# Designing a minibinder against a RecQ-1-like helix-turn-helix domain-containing protein from Bacteroidota

Target sequence: MKSIVNKSGQKVNIITNIDRKLPLEDIAKSQGKEIGELIKEIENIVASGTKINIDYHLNNILDEDTQQEIYDYFLEDAESDDISAAYDEFDGDFSEEELRLMKIKFMSEMAN

Starting binder: SEERLKALFRQVFEARIRQLKREIAEAPPADQPKLRKKLAKFEARLAEVNSPGFDPEETPFQYLQALLILRLERREAAQ

All structures and binding effects here are model predictions, so experiments might show something different.

## Leu67Arg and Arg71Ala

In the binder's third helix, Leu67 packs against target Met110, and Arg71 hydrogen-bonds to the backbone of target Glu109. What happens when they become arginine and alanine?

Prediction: The variant ranks higher and becomes the template for further mutations. Arg67 still lies against Met110, probably using its hydrocarbon stem, while Ala71 makes no lasting contact. The backbone bond seems dispensable, but neither mutation can be credited alone.

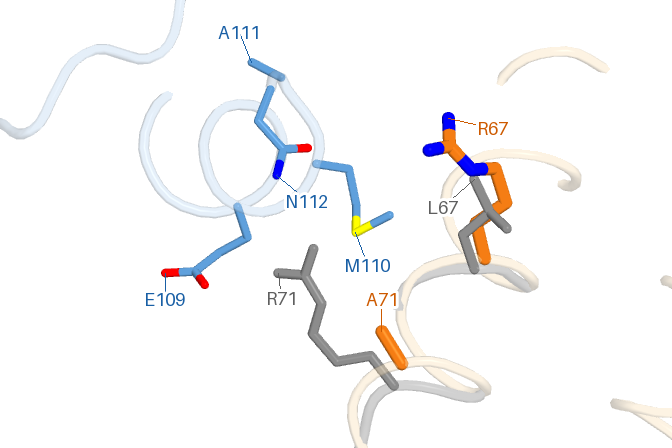
Leu67Arg and Arg71Ala near target Glu109 and Met110, with old side chains gray, new ones orange and target residues blue. The close-ups each come from a single predicted structure, whose polar contacts are dashed; the discussion ignores those that don't recur across predictions.

## Lys38Arg

Binder Lys38, in the second helix, packs on target Glu76 and forms salt bridges with it and Asp77. How does arginine compare?

Prediction: The ranking is about level, and the template stays. Arg38 keeps the packing and the Asp77 bridge but loses the Glu76 bridge, and binder Arg16 stops packing on Glu76. Either positive side chain appears to suit this acidic patch.

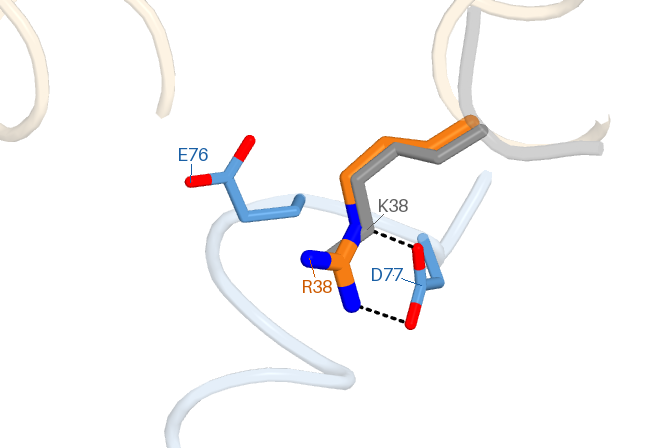
Lys38Arg with target Glu76 and Asp77.

## Lys38Asn and Ala71Leu

What if binder Lys38, the partner of target Glu76 and Asp77, becomes asparagine, while the non-contacting Ala71 becomes leucine?

Prediction: The pair is predicted to weaken binding greatly. Neither new residue holds a contact. Binder Arg16 and Phe42 stop packing on target Glu76, and binder Lys41 loses its bridge to target Glu79. Short, neutral asparagine is the likelier cause, though it is not tested alone.

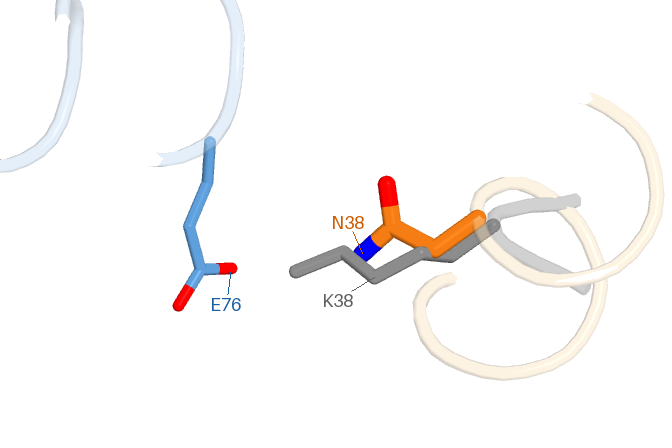
Lys38Asn near target Glu76, with the old binder overlaid on the new pose.

## Phe42His

The ring of binder Phe42, in the second helix, rests against target Glu76. What does histidine do here?

Prediction: This variant falls far behind, and the binder docks differently. His42 hydrogen-bonds to the Glu76 backbone and to target Asp77, on which it now packs. These polar contacts apparently cannot replace a nonpolar ring against Glu76's stem.

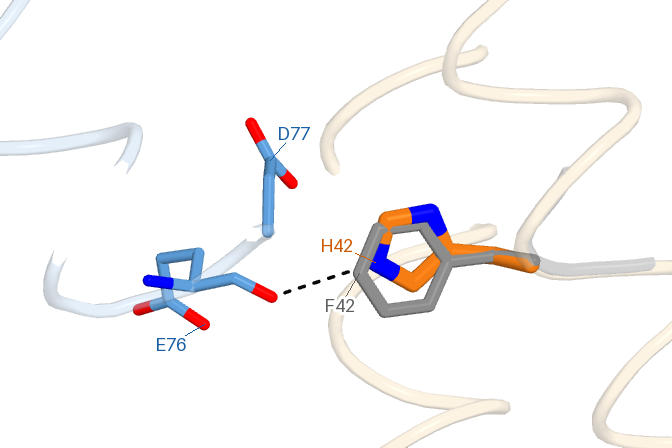
Phe42His with target Glu76 and Asp77, the old binder overlaid on the new pose.

## Arg16Lys and Arg67Pro

Binder Arg16, in the first helix, packs and forms a salt bridge with target Glu76, while binder Arg67 lies on target Met110. How do lysine and proline fare?

Prediction: They rank far lower, with no reliable docking arrangement. Proline may disrupt the third helix, and lysine has less reach than arginine, but their effects cannot be separated.

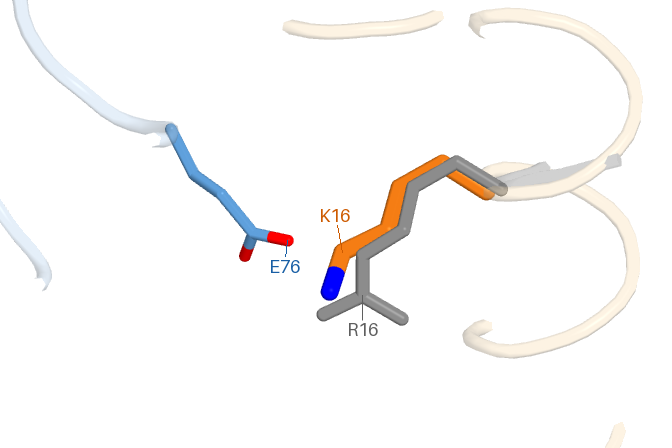
Arg16Lys near target Glu76, with the variant overlaid on the earlier pose.

## Leu68Gly and Glu76Arg

In the third helix, binder Leu68 packs against target Leu75, Phe106, Glu109 and Met110, while the binder's own Glu76 has no stable contact. What follows from glycine and arginine at these positions?

Prediction: The variant comes out ahead and is the new template. Gly68 only grazes Leu75 and Met110, and Arg76 makes no lasting contact. Binder Arg67 trades packing on Met110 for a bond to its backbone, and binder Ile69 gains packing on target Glu76. Binder Phe61 and Leu72 stop packing on target Glu79 and Leu75, respectively. Less bulk may let the helix resettle, or added positive charge may suit the acidic target; neither is isolated.

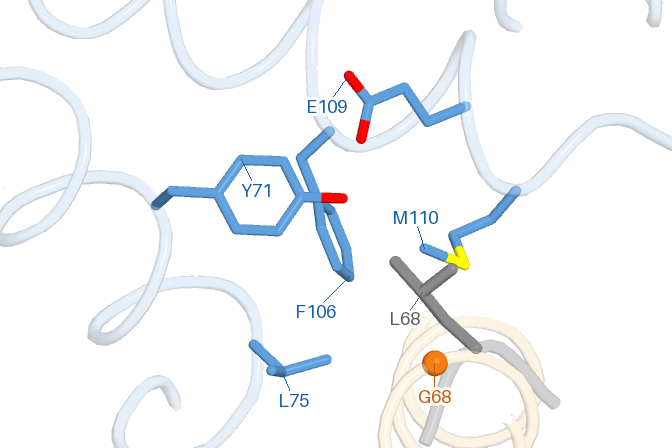
Leu68Gly with target Tyr71, Leu75, Phe106, Glu109 and Met110.

## Phe42His on the updated template

Binder Phe42 still packs on target Glu76. How does histidine fare in this setting?

Prediction: It is again expected to hurt greatly. His42 bonds to the Glu76 backbone, but binder Lys41 and Arg45 lose their bridges to target Glu79, and Lys41 its bond to the target Asp77 backbone. Phenylalanine may help position these neighbors.

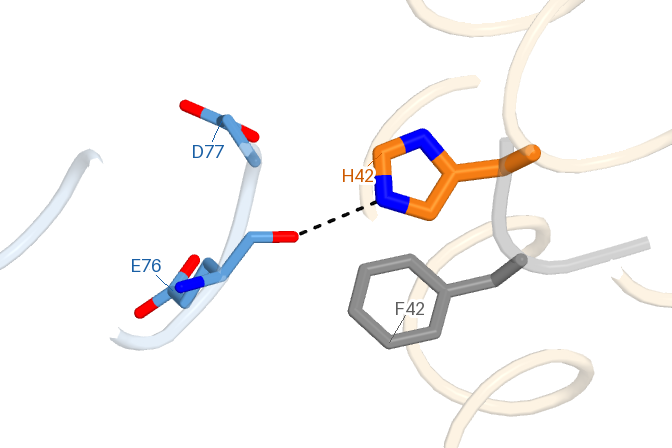
Phe42His beside target Glu76 and Asp77.

## Ile69Asn

Binder Ile69, in the third helix, packs against target Leu75 and Glu76. What is the effect of a similarly sized polar residue?

Prediction: The variant ranks far lower. Asn69 hydrogen-bonds to the Leu75 backbone but gives up isoleucine's packing, and binder Leu72's renewed contact with Leu75 does not compensate. The site seems to need a hydrophobic side chain.

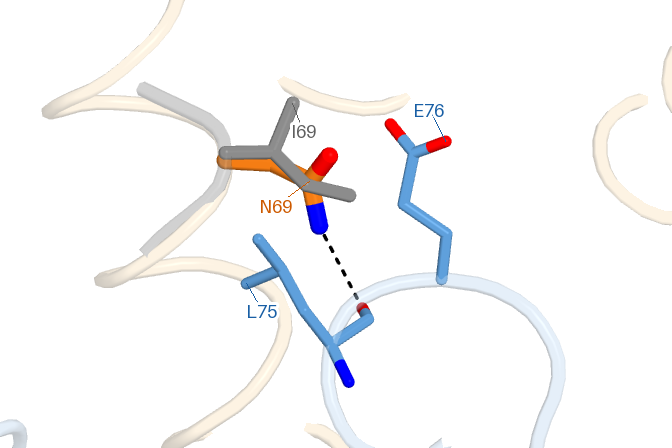
Ile69Asn with target Leu75 and Glu76.

## Arg16Lys and Gln65Val

Binder Arg16 bridges to target Glu76. Binder Gln65, in the third helix, bonds to the backbones of target Phe74 and Ala78 and packs on Leu75. What do lysine and valine bring?

Prediction: They come out far behind, and no dependable pose emerges. Valine's side chain cannot form glutamine's hydrogen bonds, a plausible cause. However, Arg16Lys appears in the earlier poorly docked variant too and may contribute.

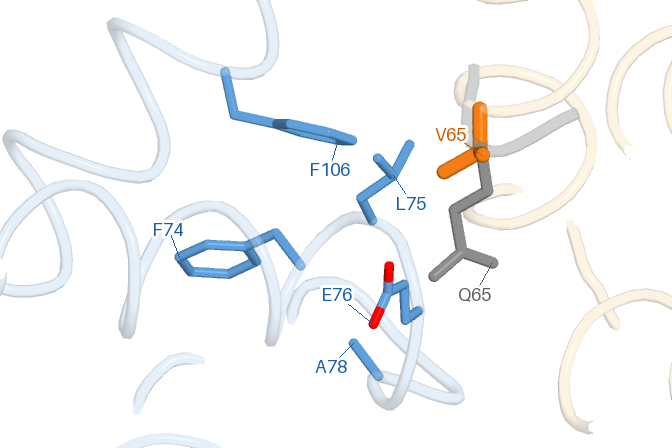
Gln65Val with target Phe74, Leu75, Glu76, Ala78 and Phe106.

## Lys38Gln and Phe42His

Binder Lys38 pairs with target Glu76 and Asp77, and binder Phe42 rests on Glu76. What if they become glutamine and histidine?

Prediction: Binding is predicted to weaken sharply, and the binder's placement is uncertain. Glutamine removes a positive charge, but Phe42His alone already ranks far lower, so glutamine's share is unknown.

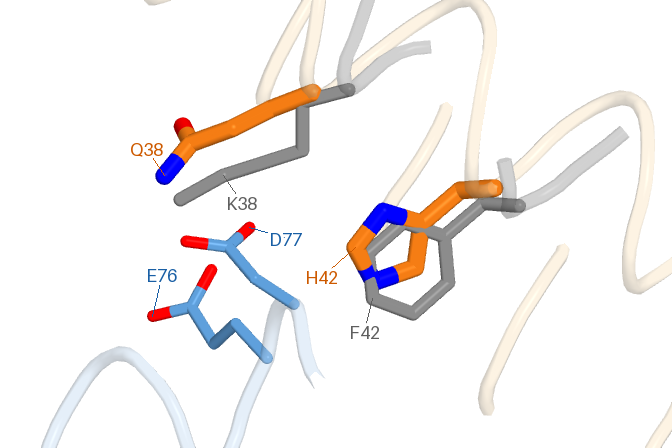
Lys38Gln and Phe42His with target Glu76 and Asp77.

## Thr59His

Binder Thr59 sits in the loop before the third helix, without a stable target contact. Does histidine make a difference?

Prediction: This mutation is expected to help, and the variant becomes the template. His59 has no lasting contact either, so the interface does not explain the gain.

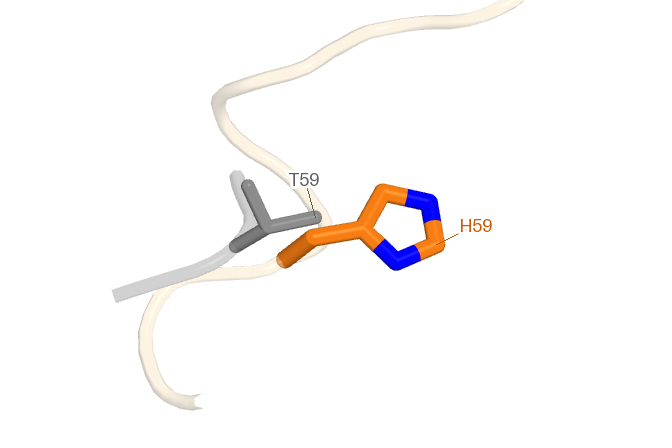
Thr59His, with no target residue near enough to draw.

## Lys38Arg and Ile69Asn

Binder Lys38 engages target Glu76 and Asp77, and binder Ile69 covers target Leu75 and Glu76. How do arginine and asparagine work together?

Prediction: The combination ranks far lower. Arg38 preserves lysine's contacts, and Asn69 bonds and packs with Leu75 but leaves Glu76. Binder Lys41 and Arg45 lose their bridges to target Glu79. The separate mutations point to asparagine as the cause.

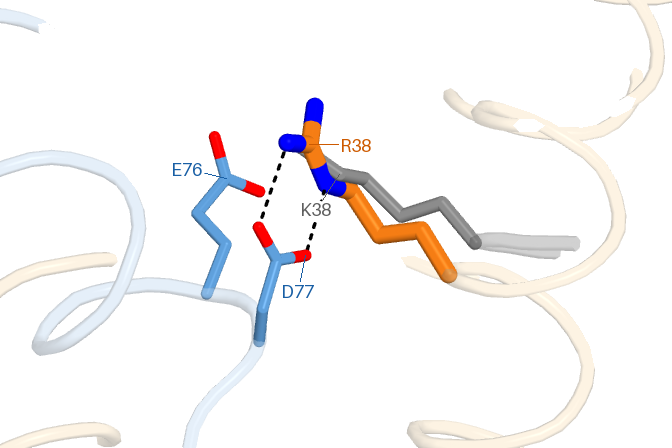
Lys38Arg next to target Glu76 and Asp77.

## Lys38Arg and Ala44Lys

In the binder's second helix, Lys38 bridges to target Glu76 and Asp77, while Ala44 holds no contact. What do arginine and lysine change?

Prediction: The ranking hardly moves, so the template is kept. Arg38 bridges only to Asp77, and Lys44 finds no partner. Binder Arg67 gains a bond to target Asn112, while binder Ile69 stops packing on target Glu76. These shifts may offset each other.

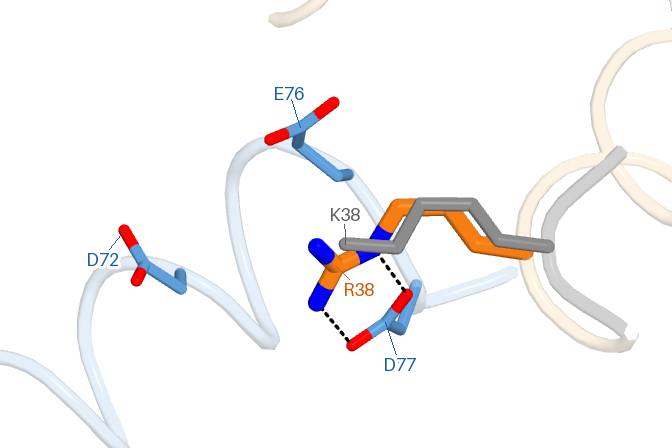
Lys38Arg with target Asp72, Glu76 and Asp77.

## Gln32Arg and Ala44Lys

Neither Gln32 nor Ala44, in the binder's second helix, steadily touches the target. Does making them positive matter?

Prediction: The variant ties with the template, which stays. Neither new side chain finds a partner, suggesting that extra charge here adds little.

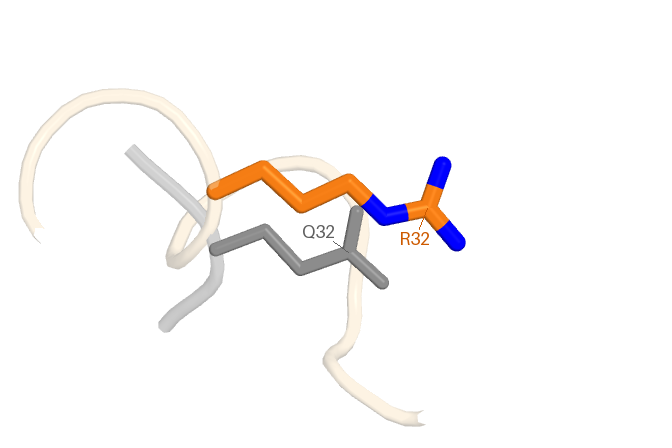
Gln32Arg, with no target residue within drawing range.

## Arg16His and Phe42Leu

Binder Arg16 and Phe42 meet target Glu76 through a salt bridge and packing, respectively. How do histidine and leucine compare?

Prediction: They fall far behind. His16 only brushes Glu76, and Leu42 has no stable contact. Binder Lys41 and Arg45 lose their bridges to target Glu79, although binder Arg67 gains a bond to target Asn112. Both replacements may be too short, and either could be responsible.

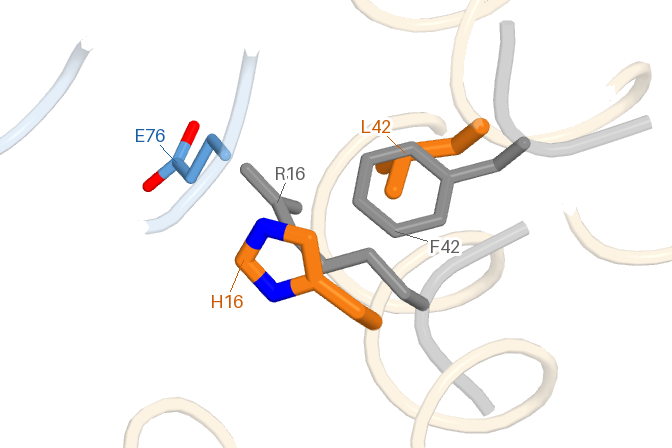
Arg16His and Phe42Leu near target Glu76.

## Phe42His and Ile69Asn

Binder Phe42 and Ile69 both pack on target Glu76, and Ile69 also on Leu75. What happens when both turn polar?

Prediction: The pair is expected to hurt badly, as each does alone. His42 bonds to the Glu76 backbone and packs on target Asp77, while Asn69 bonds and packs with Leu75. Binder Lys38 and Arg45 lose their salt bridge and hydrogen bond, respectively, to Glu76. Losing the nonpolar cover on Glu76 probably unsettles this network.

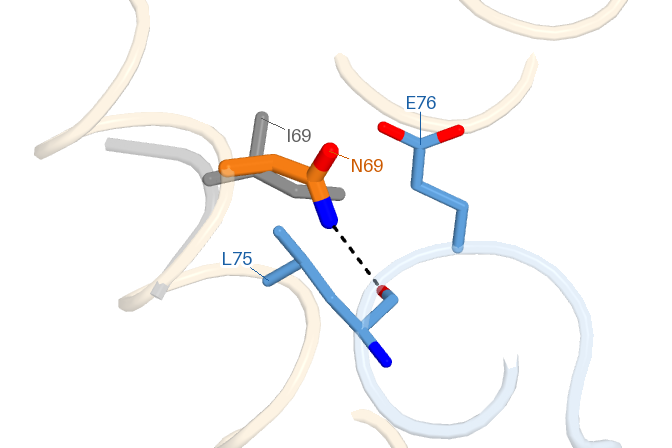
Ile69Asn beside target Leu75 and Glu76.

## What this target wants from a binder

The best design carries Thr59His, Leu67Arg, Leu68Gly, Arg71Ala and Glu76Arg. It ranks far higher than the start, with a confidently predicted interface.

Final binder: SEERLKALFRQVFEARIRQLKREIAEAPPADQPKLRKKLAKFEARLAEVNSPGFDPEEHPFQYLQARGILALERRRAAQ

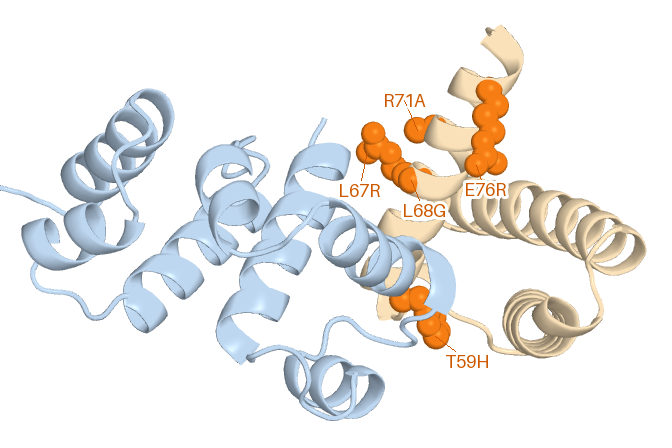
The final complex, with the target pale blue, the binder pale orange and side chains that differ from the start as orange spheres.

The predictions favor long, positive side chains facing the target's acidic Glu76, Asp77 and Glu79. Binder Arg16, Lys38, Lys41 and Arg45 supply them, and arginine serves about equally at position 38. Among these charges, the predictions favor nonpolar packing: binder Phe42 on target Glu76, and binder Ile69 on target Leu75 and Glu76.

Binder Phe61 and Leu64, never mutated here, cover the hydrophobic patch of target Phe74, Phe106 and Met110. Binder Gln65 supplies an amide for bonding to the target backbone. Binder positions 68 and 71 can be small.

The clearest things to avoid are histidine at binder position 42 and asparagine at 69, which rank far lower despite forming new hydrogen bonds. Replacing Arg16 or Gln65, neutralizing Lys38 and placing proline at 67 also look unfavorable, though each is seen only alongside another mutation.